# Side-chain substitutions in a minibinder against CusF

The binder covers a surface of CusF where β-strands bearing methionine, threonine and tryptophan meet two loops, one rich in proline and the other presenting glycine, alanine and lysine. The target is a copper and silver efflux protein from Sphingomonadales, and the binder is a three-helix design of 71 residues. All structures and outcomes described here come from computation rather than experiment.

Target sequence: MKTKCILAASAVVLMAVGACSPEADKQQTPAPKETTAAAPASVQRGKGEGKITAIDTAKGTVTLDHGEIAALKWPPMTMGFEASADLLKGLKVGDRVAFELDWDGAKGRITRIEALPAS

Starting binder sequence: GEEEEALEEMREMMIQIINYIRNNPGRDARYAFYSFLRYFRRRLKERGLERLLRRVYRKIYREFRRVLRRN

Predicted structure:
């Protein structure tokens, strides 16, 4: 009972090119819900480098003395971020790292973190 | 002007820091707040806008204390 015409009607939204191209994901479903985590309008990704000043695997956090995170317009700061213990394996206080995070407006979650080579 | 731009830039970051503090009370919140204040002060000083520091600092710090007191 699916109405492919519905998709065509939705294509009107296309006109608001400003809204969003129908993105390629038409073929299926994708109608999905890329959206769930997806109130993405409020989630920003950032990248930075810094030094680990604390790790708390029980809480799943890492504290970083990091440099600028340009995508978020953040200056150098010391902040704690959520990070799974798996991501923190092999890292220790004092390590310099490169990291990526998702910032939702109130907290940052490390999505990638790895030790930097010296210099 | 320059003053308004600087204040607006810092205001946006301040909002983010306050939200962070509410979700991460404790020492990490203090680190973030004081780091932000240090950066803000430096930026104003570099622009010759130190006279704004007292006004903005007092307002920001007041809001921050309120959040921290809730623990």
């Amino acid at each position: 009972m699916k109405t492919k015409c519905i998709l065509a009607a939705s294509a009107v939204v296309l006109m608001a090119v400003g809204a969003c191209s129908p993105e390629a994901d038409k073929q299926q479903t994708p109608a999905p819900k890329e959206t769930t985590a997806a109130a993405p309008a409020s989630v920003q990704r950032g990248k930075g480098e810094g030094k680990i000043t604390a790790i708390d695997t029980a809480k799943g956090t890492v504290t970083l003395d990091h440099g600028e995170i340009a995508a978020l317009k953040w200056p150098p700061m010391t902040m704690g971020f959520e990070a799974s213990a798996d991501l923190l394996k092999g890292l220790k206080v004092g390590d310099r790292v490169a990291f990526e995070l998702d910032w939702d407006g109130a907290k940052g979650r490390i999505t990638r973190i790895e030790a930097l080579p010296a210099s | 002007g320059e003053e308004e731009e600087a204040l607006e830039e810092m205001r946006e970051m301040m909002i983010q820091i306050i939200n962070y503090i509410r979700n991460n009370p404790g020492r990490d919140a203090r680190y973030a707040f004081y780091s932000f204040l240090r950066y803000f002060r430096r930026r104003l000083k570099e622009r010759g806008l130190e006279r704004l520091l007292r006004r903005v600092y007092r307002k920001i710090y007041r809001e921050f204390r309120r959040v921290l007191r809730r623990n």

On the binder's first helix, Met13, Gln16 and Ile17 meet target Trp74, Pro75, Met77 and Trp103, while Asn19 reaches target Gly105 and Ala106. Binder Tyr20 lies against target Met79 and Trp103 and hydrogen-bonds to the backbone of target Gly80. On the second helix, Asp28, Tyr31, Ala32 and Ser35 follow the target strands, and Tyr39 rests on target Pro75. Below, residues belong to the binder unless marked as the target's.

## Round 1: p.Ile15Ala + p.Asp28Phe + p.Tyr31Gln

Relative to the starting design, p.Ile15Ala + p.Asp28Phe + p.Tyr31Gln is predicted to bind better. Position 28 trades a hydrogen bond to target Thr63 for packing against target Thr61, while staying on target Gly80. Gln31 only grazes target Thr63 and Thr78, where the tyrosine rested, and position 15 stays outside the interface.

An aromatic ring may suit the flat surface over a glycine, although no substitution is isolated here. All three are carried forward, despite lost contacts that include the backbone hydrogen bond from Ala32 to target Thr78.

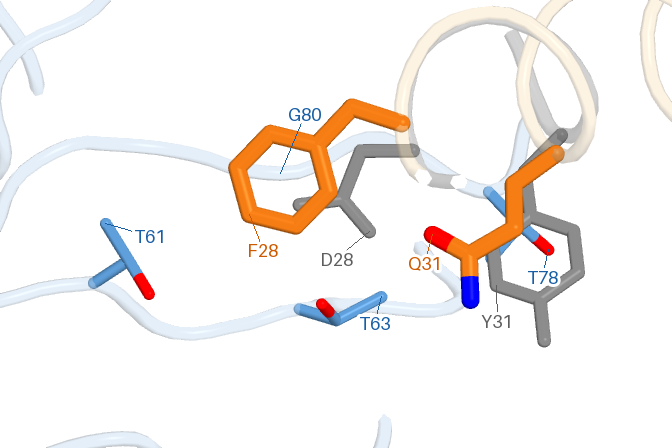
Substitutions p.Asp28Phe + p.Tyr31Gln, with old side chains in gray, new ones in orange, and target Thr61, Thr63, Thr78 and Gly80 in blue. Dashes in these pictures mark polar contacts in a single prediction; only those that persist from model to model count as bonds in the text.

## Round 2: p.Gln16Met + p.Asn23Ala + p.Arg27Glu

When p.Gln16Met + p.Asn23Ala + p.Arg27Glu is compared with the best design so far, its predicted binding is about equivalent. Met16 replaces a hydrogen bond to target Trp74 with packing against target Trp74 and Trp103. Ala23 reaches target Lys107 as well as Ala106, and Glu27 removes a positive charge near target Lys59 without forming a steady contact. These effects may be small or may cancel, and the set is not kept.

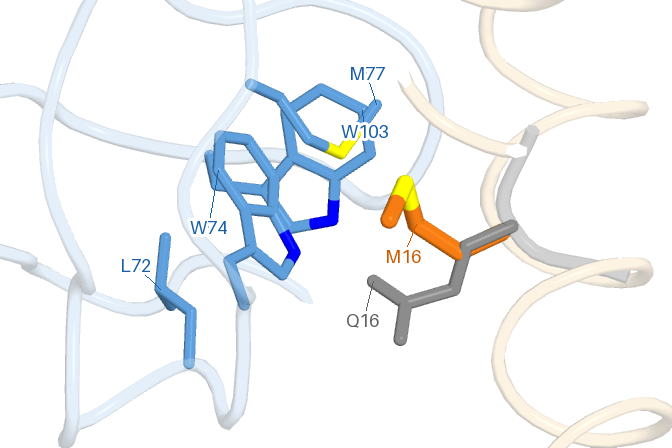
Substitution p.Gln16Met with target Leu72, Trp74, Met77 and Trp103.

## Round 3: p.Met13Leu + p.Gln16Met

The modelled affinity of p.Met13Leu + p.Gln16Met rises above that of the best design so far. Leu13 preserves the contact with target Pro75, and Met16 again exchanges its hydrogen bond for contact with both target tryptophans. A flexible thioether plausibly suits these aromatic rings, but Met16 also appeared in the neutral round 2, so the gain belongs to the pair. Both are retained.

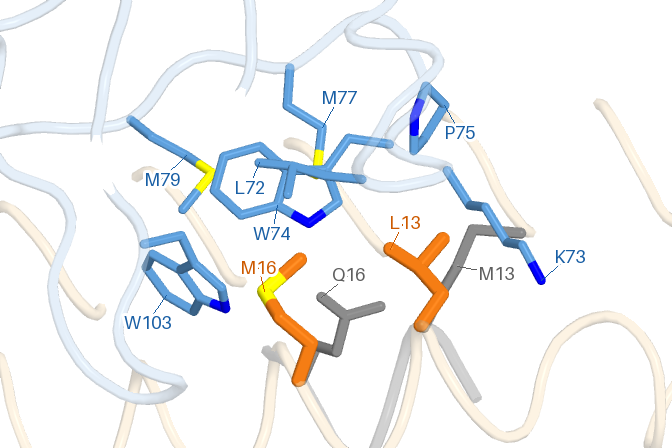
Substitutions p.Met13Leu + p.Gln16Met with target residues including Trp74, Pro75 and Trp103.

## Round 4: p.Ser35Leu

The interaction made by p.Ser35Leu is predicted to lose much of its strength. Ser35, on the second helix, sits against target Met77 and hydrogen-bonds to the backbone of target Thr78, whereas the variant cannot be placed reliably. Leucine lacks the hydroxyl and is probably too bulky for so close an approach. Serine stays.

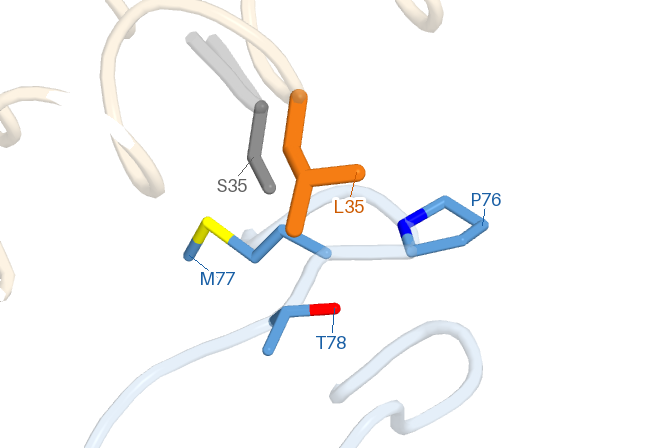
Substitution p.Ser35Leu with target Pro76, Met77 and Thr78.

## Round 5: p.Met16Leu + p.Tyr39Asp

The pair p.Met16Leu + p.Tyr39Asp gives a far worse predicted binder and is discarded. No dependable binding arrangement emerges. Branched leucine may fit target Trp74 and Trp103 less well than methionine, and aspartate offers no ring to cover target Pro75. Either change could be responsible.

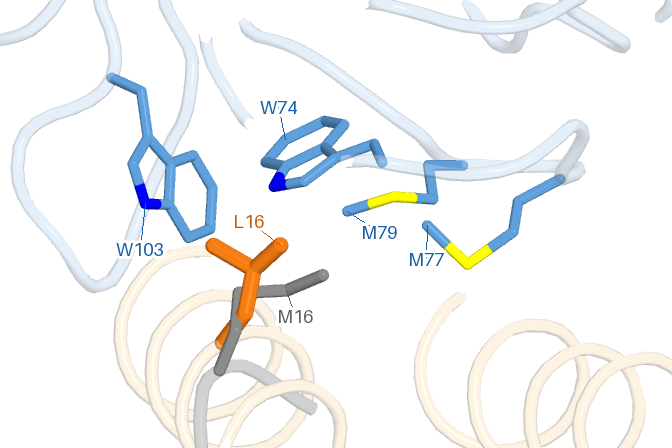
Substitution p.Met16Leu, laid onto the earlier design's pose, with target Trp74, Met77, Met79 and Trp103.

## Round 6: p.Asn19Tyr + p.Arg27Met

For p.Asn19Tyr + p.Arg27Met, the prediction is a much poorer binder. Asn19 hydrogen-bonds to the backbone of target Gly105, and Arg27 only brushes target Ala54 and Thr63. Tyrosine might crowd the target loop, but the variant's position is too uncertain to show this. Neither substitution is kept.

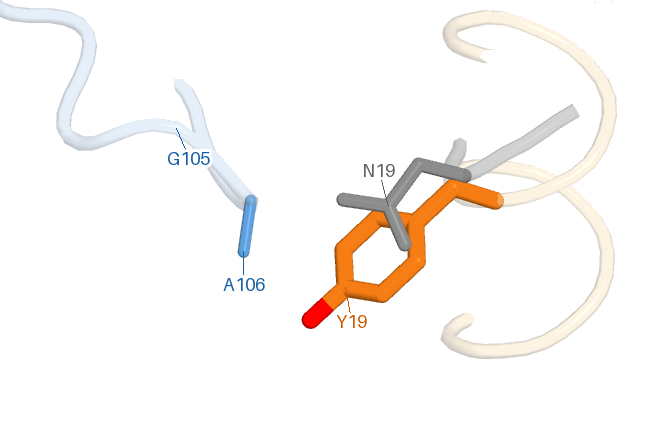
Substitution p.Asn19Tyr with target Gly105 and Ala106.

## Round 7: p.Asn23Ala + p.Arg51His + p.Tyr57Asp

Relative to the best design so far, p.Asn23Ala + p.Arg51His + p.Tyr57Asp is expected to bind worse. Ala23 again adds contact with target Lys107, while Asn19 loses its bond to target Gly105. Positions 51 and 57, on the third helix, have no steady target contact before or after, so any effect of theirs is presumably indirect. The set is dropped.

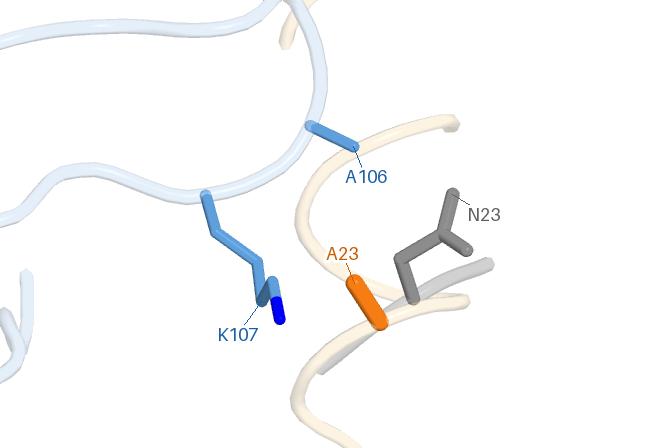
Substitution p.Asn23Ala with target Ala106 and Lys107.

## Round 8: p.Leu13Asp

Against the best design so far, the computed binding of p.Leu13Asp is about the same. Leucine rests on target Pro75, whereas aspartate only skims target Lys73 and Pro75. Tyr39 gains contact with target Pro76, which may compensate. Hydrophobic packing at position 13 thus seems dispensable, although leucine remains.

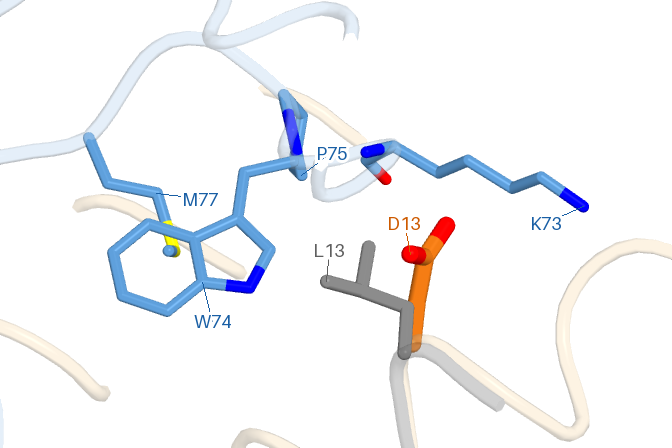
Substitution p.Leu13Asp with target Lys73, Trp74, Pro75 and Met77.

## Round 9: p.Tyr20Met + p.Ser35Gln

The predicted affinity of p.Tyr20Met + p.Ser35Gln sinks far below that of the best design so far. The pair removes the aromatic ring on target Met79 and Trp103 and replaces the residues that bond to the target backbone at Gly80 and Thr78. Disturbing both helices at once may explain why no reliable complex is obtained. Both original residues stay.

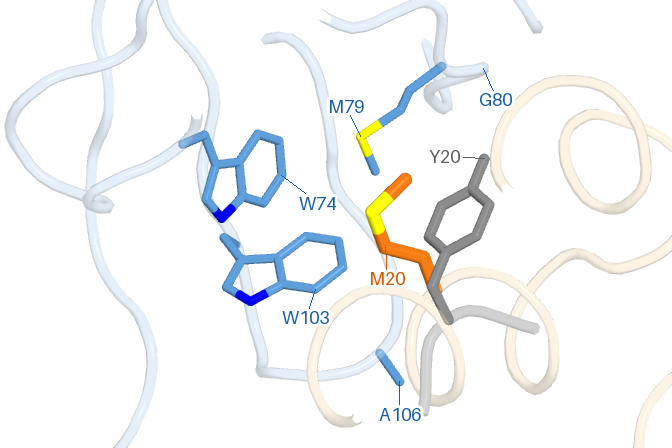
Substitution p.Tyr20Met, laid onto the earlier design's pose, with target Trp74, Met79, Gly80, Trp103 and Ala106.

## Round 10: p.Asn23Thr

With p.Asn23Thr, the modelled interaction loses strength. Threonine, at the end of the first helix, keeps the contact with target Ala106 and adds a hydrogen bond to its backbone, while Met16 gains contact with target Met77. These contacts do not explain the decline, and the substitution is set aside.

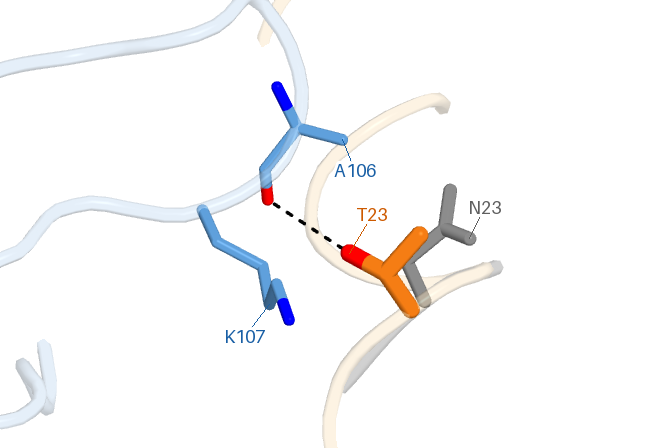
Substitution p.Asn23Thr with target Ala106 and Lys107.

## Round 11: p.Leu13Lys + p.Asn23Phe

The pair p.Leu13Lys + p.Asn23Phe makes a far worse binder in the prediction, with no trustworthy placement on CusF. Lysine in place of the leucine on target Pro75 could be repelled by target Lys73, and phenylalanine may be too large beside target Ala106. The two effects cannot be separated, and neither substitution is adopted.

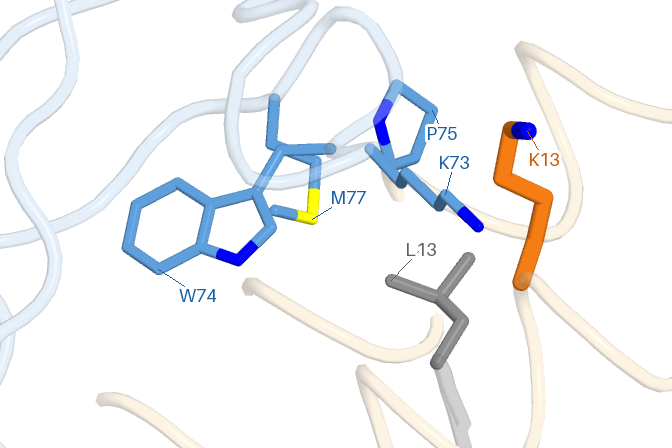
Substitution p.Leu13Lys with target Lys73, Trp74, Pro75 and Met77.

## Round 12: p.Asn19Asp + p.Tyr20Phe + p.Gln31Lys

For p.Asn19Asp + p.Tyr20Phe + p.Gln31Lys, the expectation is much weaker binding. The variant's contacts are unresolved, but Asp19 and Phe20 both lack side-chain hydrogen-bond donors, which could cost the bonds to target Gly105 and Gly80. Lys31 also brings a long, charged side chain near target Thr63 and Thr78. All three are discarded.

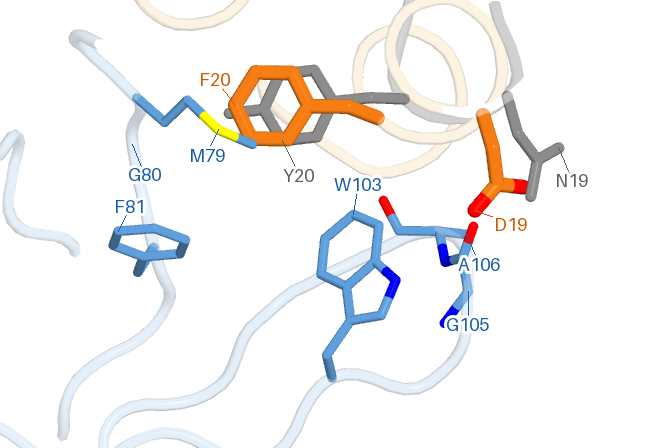
Substitutions p.Asn19Asp + p.Tyr20Phe, laid onto the earlier design's pose, with target residues including Met79, Gly80, Trp103 and Gly105.

## Round 13: p.Gln31Asp

Relative to the best design so far, p.Gln31Asp is predicted to bind better. Glutamine makes only glancing contact with target Thr63 and Thr78, whereas aspartate settles against target Thr78. The shorter side chain may fit more easily between helix and strand, or its charge may help, though no salt bridge appears. Asp31 is carried forward.

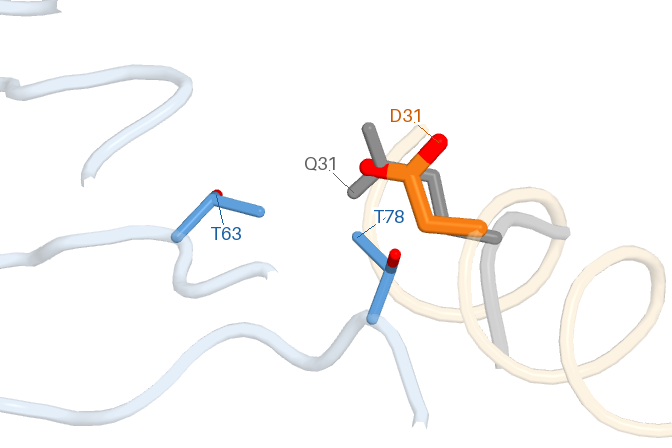
Substitution p.Gln31Asp with target Thr63 and Thr78.

## Round 14: p.Asn23Ala + p.Asn71Gln

Compared with the best design so far, p.Asn23Ala + p.Asn71Gln has better computed binding, and both are kept. Ala23 extends the contact at target Ala106 to Lys107, while Asn19 loses its bond to target Gly105. The C-terminal position 71 has no steady target contact in either form. Alanine is the more plausible contributor, but its neutral and unfavorable combinations in rounds 2 and 7 suggest that any benefit depends on context.

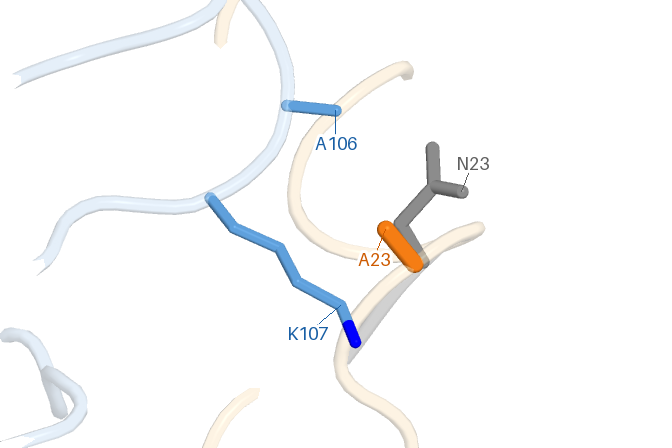
Substitution p.Asn23Ala with target Ala106 and Lys107.

## Round 15: p.Ala23Phe + p.Asp31Ser

The expected affinity of p.Ala23Phe + p.Asp31Ser falls far below that of the best design so far. Phe23 holds target Ala106 but loses Lys107. Ser31 lies against target Thr78, which Asp31 now touches only lightly, and Asn19 and Ala32 regain their hydrogen bonds to the target backbone. Bulk at position 23 or the lost charge at 31 may outweigh these gains. The pair is dropped.

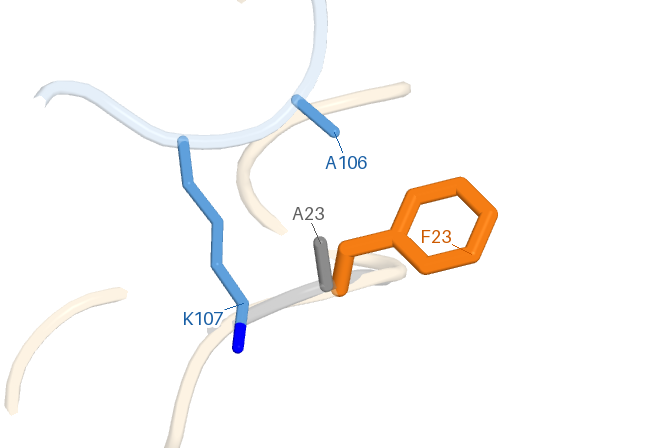
Substitution p.Ala23Phe with target Ala106 and Lys107.

## Round 16: p.Gly1Ser + p.Leu44Ala

The predicted interaction weakens with p.Gly1Ser + p.Leu44Ala, which is not retained. Neither the N-terminal residue nor position 44 on the second helix steadily touches CusF, before or after, so the contacts offer no explanation. Shortening the leucine might loosen the binder's own fold.

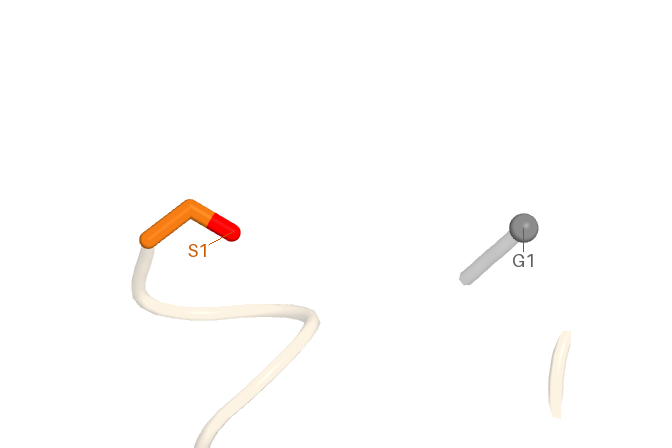
Substitution p.Gly1Ser, with the old binder laid onto the new pose and no target residue close enough to draw.

## Round 17: p.Glu50Thr

Substitution p.Glu50Thr yields a worse predicted binder, so glutamate stays. Neither residue at this third-helix position engages the target. The β-branched threonine is generally less favorable in helices, which suggests an indirect cost.

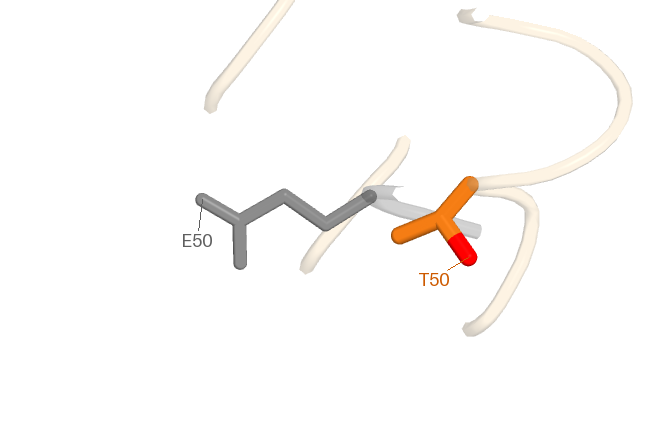
Substitution p.Glu50Thr, with no target residue close enough to draw.

## Round 18: p.Ile18Ala + p.Lys59Tyr

For p.Ile18Ala + p.Lys59Tyr, the prediction is a far worse binder. Neither position has a steady target contact in either design, and the new contact between Asn19 and target Ala106 does not account for the loss. Ile18 may brace the first helix, or Tyr59 may disturb the third. Neither substitution is kept.

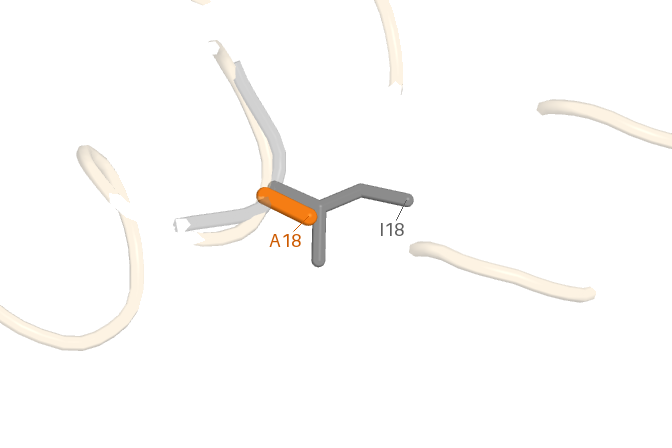
Substitution p.Ile18Ala, with no target residue close enough to draw.

## Round 19: p.Ile17Ala + p.Glu46Arg

Relative to the best design so far, p.Ile17Ala + p.Glu46Arg is predicted to bind far worse and is discarded. Alanine no longer reaches target Met77, probably leaving a gap that a new contact from Met16 cannot make up for. Position 46 stays off the interface, although its charge reversal could contribute.

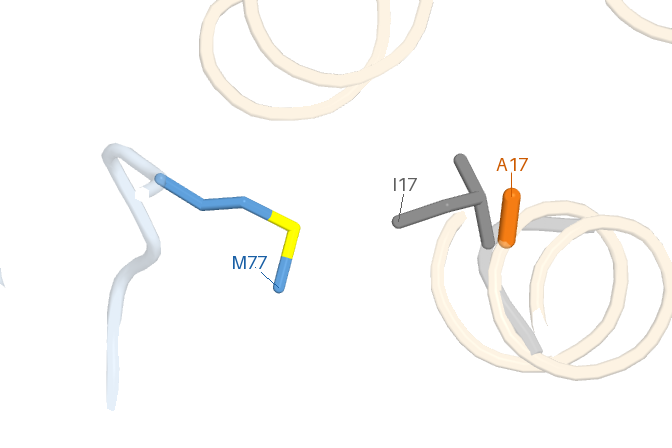
Substitution p.Ile17Ala with target Met77.

## The final design and what CusF favors

The best design overall is that of round 14, which is predicted to bind far better than the start and has a confidently modelled interface. It carries p.Met13Leu + p.Ile15Ala + p.Gln16Met + p.Asn23Ala + p.Asp28Phe + p.Tyr31Asp + p.Asn71Gln.

Final binder sequence: GEEEEALEEMRELMAMIINYIRANPGRFARDAFYSFLRYFRRRLKERGLERLLRRVYRKIYREFRRVLRRQ

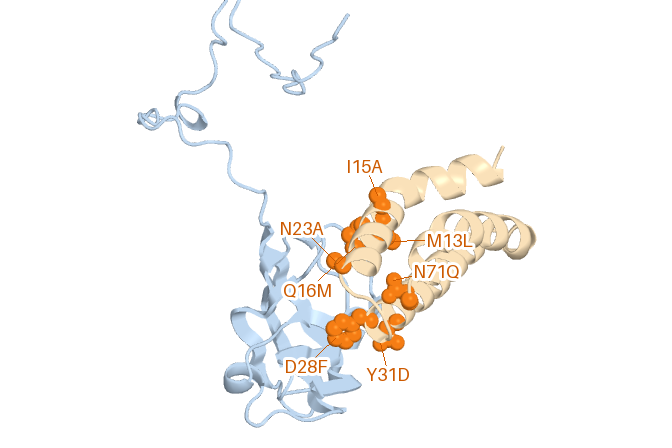
The final complex, with the target in pale blue, the binder in pale orange and side chains that differ from the start as orange spheres.

The predictions favor hydrophobic cover for the target's tryptophans and methionines, combined with hydrogen bonds to its exposed backbone. On the first helix, this means flexible Met16 against target Trp74 and Trp103, aliphatic Ile17 on target Met77, and Tyr20, which covers target Met79 and Trp103 and bonds to target Gly80. A small Ala23 fits beside target Ala106 and Lys107, where Asn24 bonds to the backbone of the former.

On the second helix, they favor aromatic residues at either end of the contact, with Phe28 over target Thr61 and Gly80 and Tyr39 on target Pro75. Short polar residues lie between them, and here single substitutions give direct support: aspartate is preferred to glutamine at position 31, and serine, bonded to target Thr78, is strongly preferred to leucine at 35.

The predictions argue against bulk at position 35 and threonine at 23 or 50. Less directly, since these changes come in combinations, they disfavor phenylalanine at 23, lysine at the otherwise tolerant position 13, and replacing Met16, Asn19, Tyr20 or Tyr39. They also favor leaving the hydrophobic Ile17, Ile18 and Leu44 at full size, even though only the first touches the target.